# Designing a minibinder against a HEPN domain-containing protein, one mutation at a time

The target is a HEPN domain-containing protein from Methanocaldococcaceae.

Target sequence: MGFKCEEFKEIADNLPNFKSLPNEGRYRAAIGRYYYYTFLTVRDMIYRVDKREDIEKYYSSGLIHSFIRIYLNKFSKNIGSDELNIASMLLSKLHFLRKLADYNTNEKITYKHVLRAKRYSQSIIEILNNLEYNGVVGFETILKHLKEHGKEEGDEYKYFPRV

Starting minibinder, 80 residues: QKKRKKSFLEPLFEDAIEDLAWLQPLRRNNPGGDDEINEAFQIDLSLLKLVLSINPSFFDDDDLFSLLDDFDSDDDDDDQ

In silico complex, binder last:
């Protein structure tokens, strides 16, 4: 068993209130941890099911960040899910906040930005966990069911997005 | 989870409204240089439009629709 990315969420939830450290530094770090917790959770949901060789190159590169957002967006169109499209957009907003927190030293980062990152993270995970498609609940479970359905038709990735 | 999906839309809509108000002056003050601010602004517009299409009764205010048109009228279409 490897590192559990839920540790990042725990750090993000608690770091903003660790008052022995500089205020804005805590906020910037917490935003980063909310992003990476969310990013790794979604990445792993996809990777546990979608093993296509043509996407393996993304998992070992910096392109993985944009790949998972594109994946959610395309899959939302495949299954006609506005909620999944919203999750894709929220992940893009969370990524923007992380870049702002990591690299933009001209903008002041406040606790309000931390609360936004937290809400985006929570909303993405809730959307994915509660996603419904044809009586199946949960994004990863839907992927598994589509893979099995495709196998029965001779192409296990028939219903997966082309990325 | 029961039929509680719509409860998450209102905070997201309110967040997007606040983000647009925050990003609009930043976008105008840096018109050529900050692609990330412009992208974030467009994401917020897209999010608002999507939430409104899911539940138009959220925002039954003609002034809001006019405001969204003002934000959506960008400089990219100007070739005339």
């Amino acid at each position: 068993m490897g590192f559990k990315c839920e540790e990042f969420k725990e750090i993000a939830d608690n770091l903003p209130n660790f008052k022995s450290l500089p205020n804005e530094g805590r906020y910037r770090a917490a935003i980063g941890r909310y992003y990476y917790y969310t990013f790794l959770t979604v990445r792993d949901m996809i990777y546990r099911v979608d093993k296509r060789e043509d996407i393996e190159k993304y998992y070992s590169s910096g392109l993985i960040h944009s790949f998972i957002r594109i994946y959610l967006n395309k899959f939302s169109k495949n299954i006609g899910s506005d909620e999944l499209n919203i999750a894709s957009m929220l992940l893009s907003k969370l990524h923007f906040l992380r870049k702002l927190a990591d690299y933009n030293t001209n903008e002041k980062i406040t606790y309000k930005h931390v609360l936004r990152a937290k809400r985006y993270s929570q909303s993405i995970i809730e959307i994915l966990n509660n996603l419904e498609y044809n009586g199946v609940v949960g994004f990863e479970t839907i992927l598994k069911h589509l893979k099995e359905h495709g196998k029965e038709e001779g192409d296990e990735y028939k219903y997966f997005p082309r990325v | 989870q029961k039929k509680r999906k719509k409860s998450f839309l209102e905070p997201l809509f309110e967040d997007a409204i606040e983000d647009l108000a925050w990003l609009q002056p930043l976008r105008r003050n840096n018109p050529g240089g900050d692609d990330e601010i412009n992208e974030a602004f467009q994401i917020d517009l897209s999010l608002l439009k999507l939430v409104l299409s899911i539940n138009p009764s959220f925002f039954d205010d003609d002034d809001l629709f006019s405001l969204l048109d003002d934000f959506d009228s960008d400089d990219d279409d100007d070739d005339q």

Every structure and every outcome below is computed by a model, not measured at the bench, so whether any of these designs really binds is unknown.

1. The first design carries A16P + L26M, both in the binder's first helix. Assessed for binding to the target, this variant is predicted to bind far less strongly than the parent, which stays in place. In the parent, A16 has no lasting contact with the target and L26 only grazes the target's E107. The model can't place the variant with confidence, so there are no new contacts to read. A likely reason is the proline, which fits poorly inside a helix, but the pair was tested together.

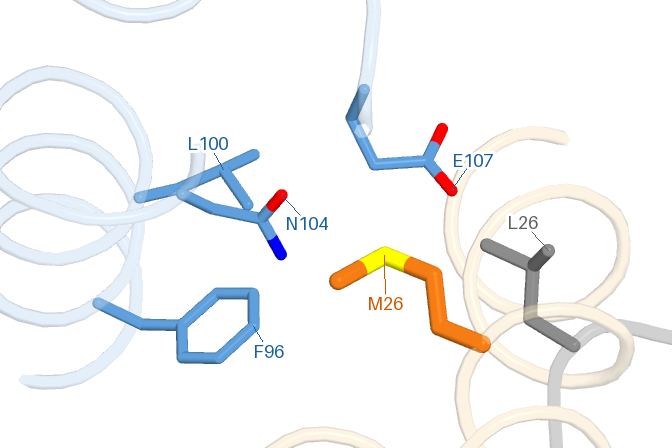
L26M on the binder, with the old side chain in gray, the new one in orange, and the target's F96, L100, N104 and E107 in blue. These views use one predicted model apiece and draw its polar contacts as dashes; only those that persist from model to model count as bonds in the text.

2. Next comes S46P + I54V, in the binder's second helix. With both in place, the binder is predicted to underperform the parent by a wide margin, and the parent is kept. S46 had been resting against the target's M89, and I54 against the target's D82. The variant has no trustworthy pose. I54V is a mild trim from one greasy side chain to a slightly smaller one, so the proline in mid-helix looks the likelier problem, though nothing here separates the two.

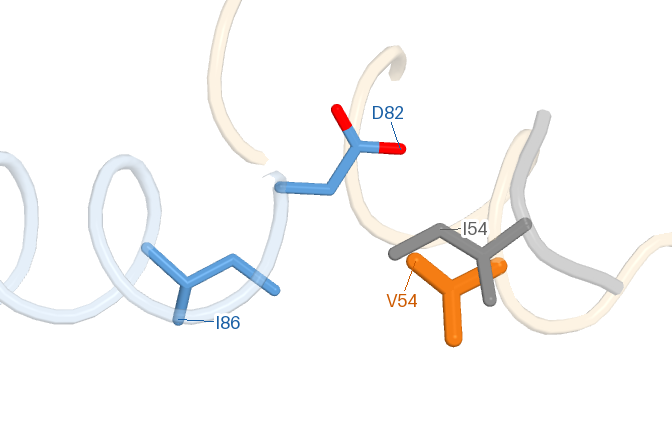
I54V on the binder, beside the target's D82 and I86.

3. This design pairs F8A + L12Y, one turn apart on helix 1. Swap them in and the binder ends up weaker, by prediction, so the parent carries on. F8 had covered the target's I127, while L12 sat against the target's L90. The variant's position on the target is uncertain, so the fate of Y12 can't be read. Alanine is much smaller than phenylalanine and would probably leave I127 poorly covered, which may account for some of the loss.

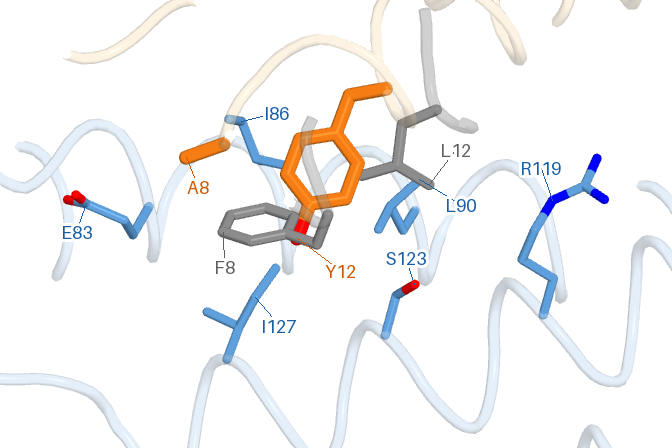
F8A and L12Y on the binder, with the target's E83, I86, L90, R119, S123 and I127.

4. L23D + L50W changes one leucine on each helix. The substitutions are predicted to reduce affinity for the target severely, and the parent is unchanged. L23 touches the target's F96 only lightly, but L50 is well buried against the target's D82, N85, I86 and M89. No reliable pose comes back. An acid facing the aromatic F96 is a poor match, and tryptophan may be too bulky for the space L50 fills; either could be at fault.

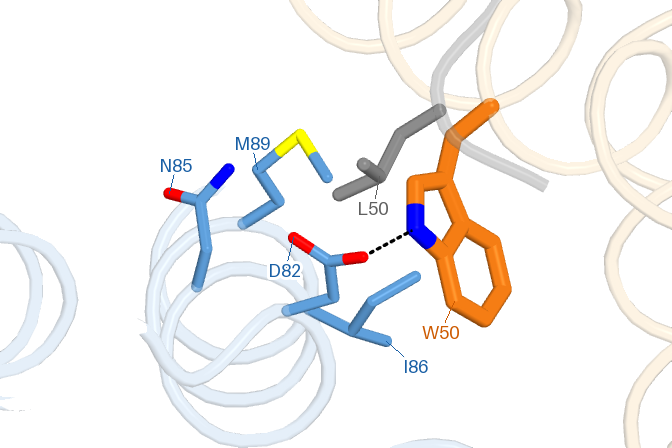
L50W on the binder, next to the target's D82, N85, I86 and M89.

5. L12Y returns, now joined by D15N on the same helix. Assessed for target binding, the variant is predicted to bind about as strongly as the parent, and it isn't carried forward. Y12 reaches the target's I86, L90 and I127, where L12 met only L90. N15 gives up the salt bridges D15 made with the target's R116 and R119, keeping a hydrogen bond to R119. Wider packing may offset the lost charge pairing. Tyrosine is evidently tolerated at 12 in this pairing.

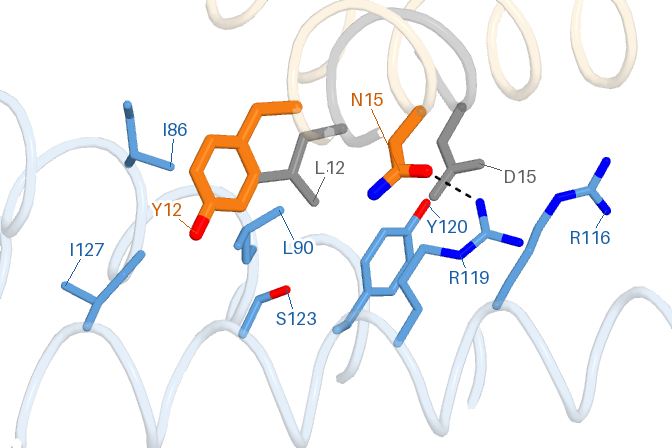
L12Y and D15N on the binder, with the target's I86, L90, R116, R119, Y120, S123 and I127.

6. D44E + L47R sits on helix 2. With these mutations, the binder is predicted to fall far short of the parent, which remains. D44 had formed a salt bridge with the target's K93, and L47 had packed between the target's I86 and M89. The variant's pose can't be trusted. D44E keeps the negative charge, so the more suspect change is L47R, which would put a charged side chain against two greasy ones. That remains an inference.

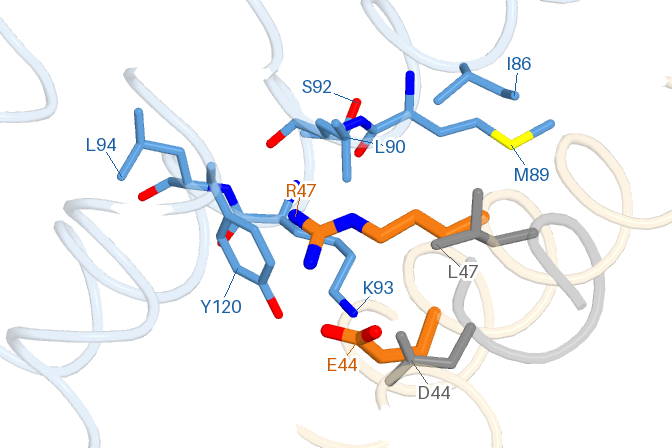
D44E and L47R, laid onto the earlier design's pose, near the target's I86, M89, L90, S92, K93, L94 and Y120.

7. Q1Y + L50W combines a change in the loose N-terminal loop with one in helix 2. Swap them in and the modelled binder is weaker, leaving the parent as it was. Q1 makes no steady contact with the target, whereas L50 fills the surface formed by the target's D82, N85, I86 and M89. The model again fails to settle on a pose. Since Q1 does so little, the bulk of W50 is the more probable cause, but the pair doesn't prove it.

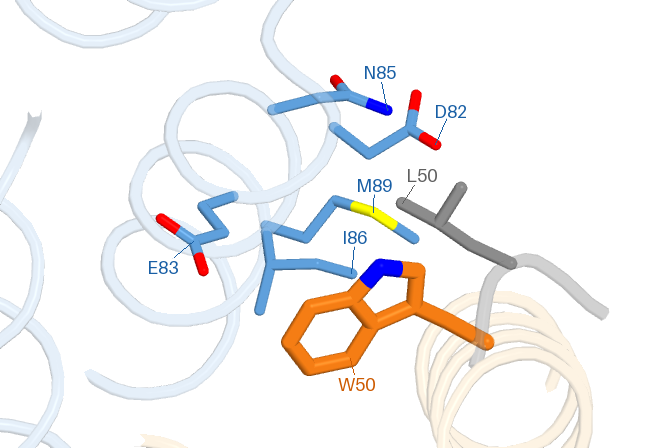
L50W on the binder, with the target's D82, E83, N85, I86 and M89.

8. K5Q + L9E alters two helix 1 residues at the edge of the interface. The substitutions are predicted to reduce affinity for the target, so the parent stays. K5 had brushed the target's E83, and L9 the target's I86; in the variant neither position keeps a lasting contact. K5Q removes a positive charge near an acid, and L9E sets a negative charge near a greasy residue. Both are unfavorable on paper, and the result can't be divided between them.

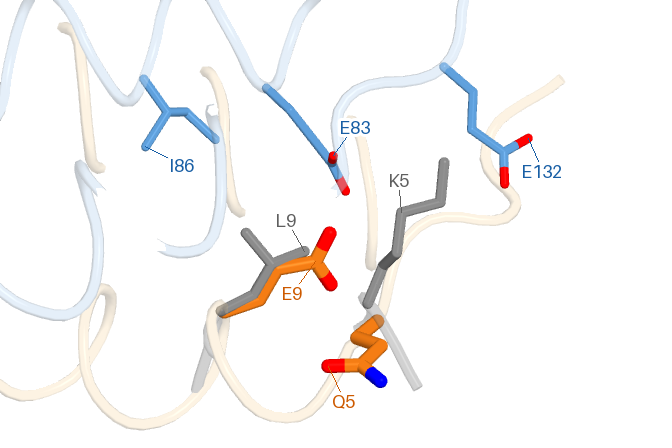
K5Q and L9E on the binder, with the target's E83, I86 and E132.

9. P11E + W22L also falls on helix 1. In the assessment of target binding, this variant is predicted to bind less strongly than the parent, which is kept. P11 had lain against the target's R119, and W22 had covered the target's F96 and L100. The new pose is too uncertain to interpret. An acid near R119 sounds attractive, yet it doesn't rescue the design. Leucine is smaller than tryptophan and has no aromatic ring, so F96 is probably less well covered.

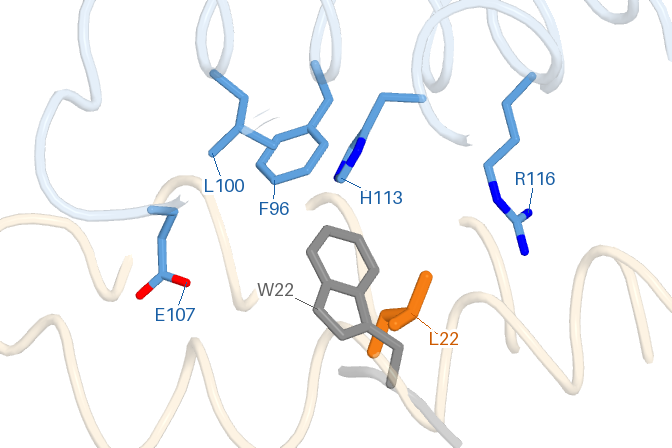
W22L on the binder, with the target's F96, L100, E107, H113 and R116.

10. L47K + L50E puts charges at neighboring contact positions on helix 2. With both in place, the binder is predicted to underperform the parent, so the parent holds. Both leucines had packed on the target's I86 and M89, with L50 also reaching D82 and N85. There is no dependable pose to compare. The likeliest explanation is that charged side chains are a poor replacement for greasy ones here, and E50 would also face the acidic D82.

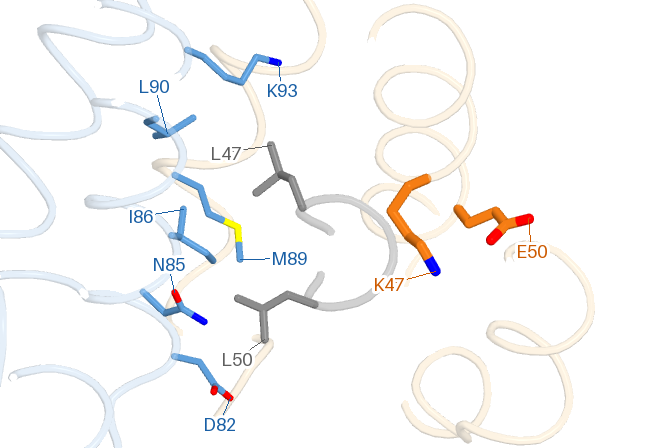
L47K and L50E, laid onto the earlier design's pose, with the target's D82, N85, I86, M89, L90 and K93.

11. L12V + L47F keeps everything greasy and changes only shape and size. Swap these in and the binder is, by prediction, a weaker one; the parent goes on. L12 had met the target's L90, and L47 the target's I86 and M89. The variant isn't placed confidently. Valine may be too short at 12, or phenylalanine too large at 47. Being hydrophobic, it seems, may not be enough if the fit changes.

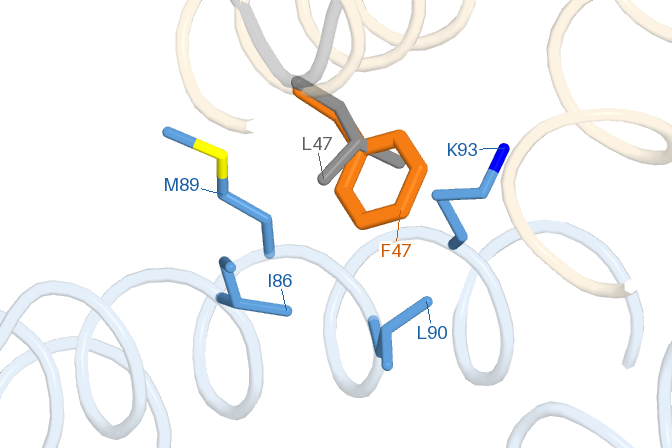
L47F on the binder, with the target's I86, M89, L90 and K93.

12. N29R + E36D touches the end of helix 1 and the start of helix 2. The substitutions are predicted to enhance affinity for the target, and this design becomes the new parent. N29 had no steady contact; R29 forms a salt bridge with the target's E107. D36 keeps the salt bridge with the target's K99 and the packing on F96, though its shorter side chain no longer packs on K99. The added charge pair is the plainest reason for the gain, but the mutations weren't tested apart.

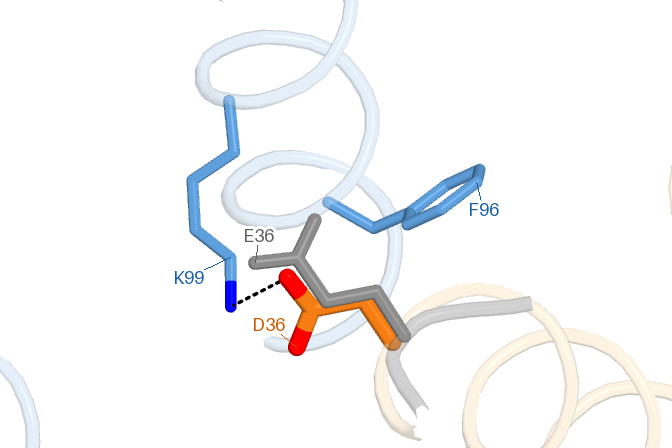
E36D on the binder, with the target's F96 and K99.

13. D15H + L47E is built on that new parent. Assessed for binding, the variant is predicted to bind the target far less strongly, and the parent is retained. D15 had made salt bridges with the target's R116 and R119; L47 had packed on the target's I86, M89 and L90. The model offers no firm pose. Histidine can't replace the acid's negative charge beside two arginines, and E47 puts a charge among greasy residues. Both probably hurt.

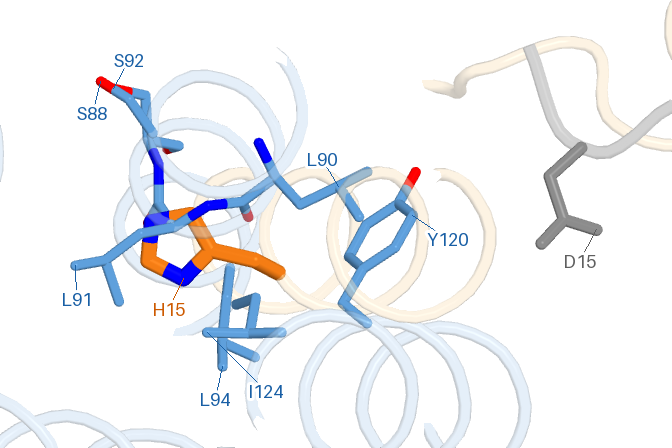
D15H, laid onto the earlier design's pose, with the target's S88, L90, L91, S92, L94, Y120 and I124.

14. L26M + D44T places one mutation on each helix. With them, the binder is predicted to outperform the parent by a wide margin, and it becomes the new parent. M26 still packs on the target's E107 and now reaches L100. T44 swaps a salt bridge with the target's K93 for a hydrogen bond. Nearby, I43 gains the target's S92 and L47 gains K93, while W22 loses F96 and L50 loses M89. These mixed changes don't explain so large a gain.

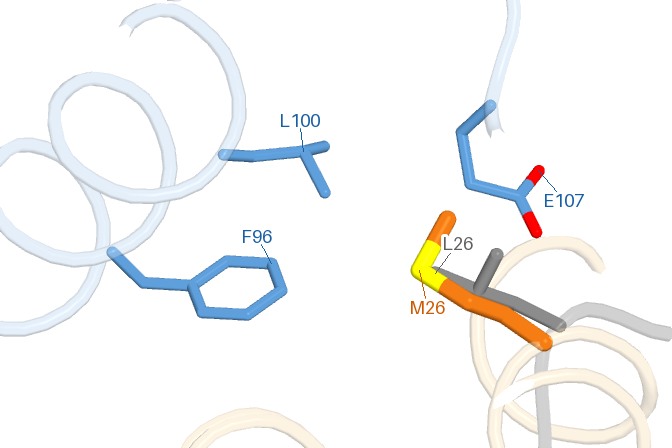
L26M on the binder, with the target's F96, L100 and E107.

15. D15E + S46F tries a longer acid on helix 1 and a large aromatic on helix 2. Swap them in and the binder is predicted to perform just like the parent, so it isn't adopted. E15 keeps a backbone hydrogen bond to the target's R116 and a salt bridge with R119, but loses the one with R116. F46 merely grazes the target's M89, which S46 had packed against. Keeping the negative charge at 15 probably helps preserve binding.

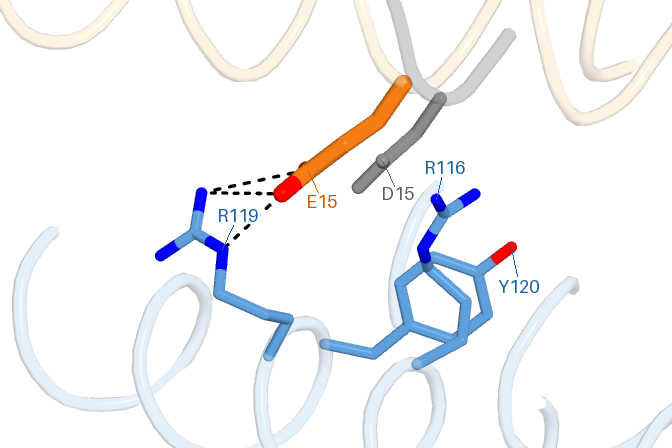
D15E on the binder, with the target's R116, R119 and Y120.

16. L12Y + D15M brings tyrosine back to 12 with a new partner. The substitutions are predicted to enhance affinity for the target, and this design becomes the parent. Y12 packs on the target's I86, L90, S123 and I127. M15 gives up the salt bridges with the target's R116 and R119 and packs on L90, R119 and Y120 instead, while the binder's E18 now pairs with R119. Broader packing plausibly outweighs the lost charge pairs, though neither mutation is isolated.

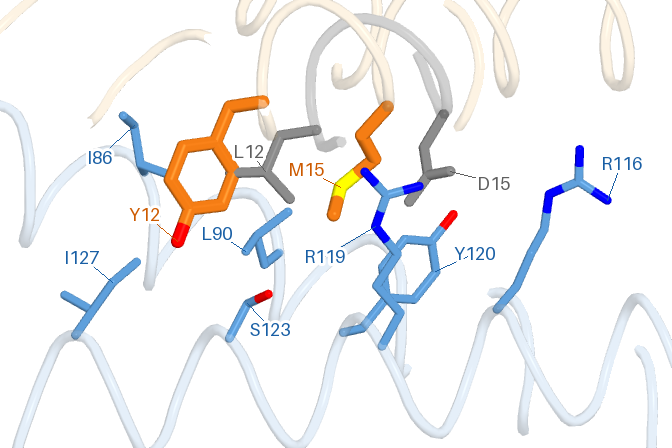
L12Y and D15M on the binder, with the target's I86, L90, R116, R119, Y120, S123 and I127.

17. I17V + I43T trims one residue on each helix. Assessed for target binding, the variant is predicted to bind about as strongly as the parent, which stays. Position 17 has no steady contact before or after. T43 still packs on the target's M89 and K93 but lets go of S92, and F8 loses its packing on the target's I86. The smaller, more polar threonine seems to be tolerated here.

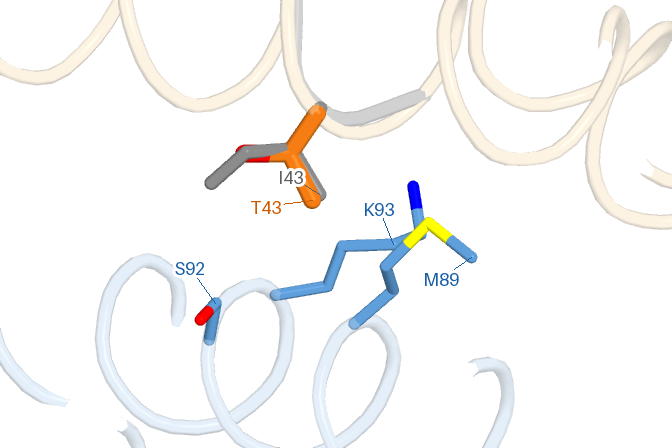
I43T on the binder, with the target's M89, S92 and K93.

The overall best is therefore the design carrying L12Y, D15M, L26M, N29R, E36D and D44T, predicted to be far stronger than the starting binder.

Final design: QKKRKKSFLEPYFEMAIEDLAWLQPMRRRNPGGDDDINEAFQITLSLLKLVLSINPSFFDDDDLFSLLDDFDSDDDDDDQ

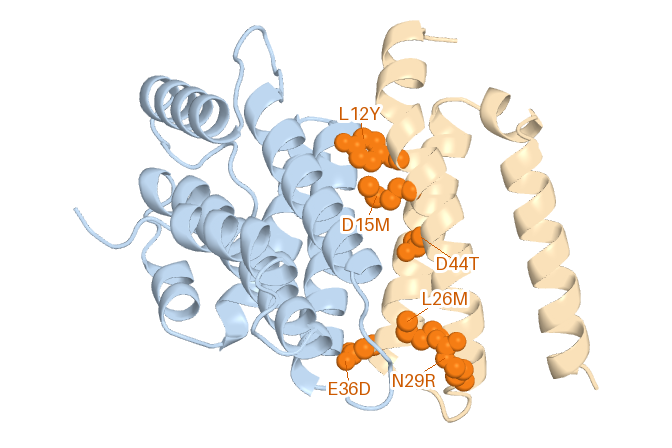
The whole final complex, with the target in pale blue, the binder in pale orange, and the side chains that differ from the start as orange spheres.

What does this target want from a binder? The predictions favor a greasy center edged with well-placed charges. On helix 2, L47 and L50 pack on the target's I86 and M89. Every replacement tried at 47 (R, K, F, E) and at 50 (W, E) came in a losing pair, so leucine is the safest choice at both. Position 43 is more forgiving: isoleucine and threonine score alike in the one pair that tests it.

On helix 1, keep F8 and W22 large and aromatic, against the target's I86 and F96 respectively; their smaller replacements appeared only in losing pairs. Tyrosine at 12 suits the patch around the target's L90 and I127, provided its neighbors cooperate: it lost beside F8A, broke even beside D15N and gained beside D15M. Position 15 accepts an acid, or methionine alongside Y12, while histidine appeared only in a heavy loss.

At the edges, charge should answer charge. R29 pairs with the target's E107, D36 with K99, E18 with R119, and D19 with K93 and R116. At 44, threonine's hydrogen bond to K93 belongs to a winning pair, so a salt bridge isn't essential there.

Finally, avoid proline within the helices and charges facing the target's I86 and M89. Both recur in the losing designs, though always with a second mutation, so these are strong hints and not proof.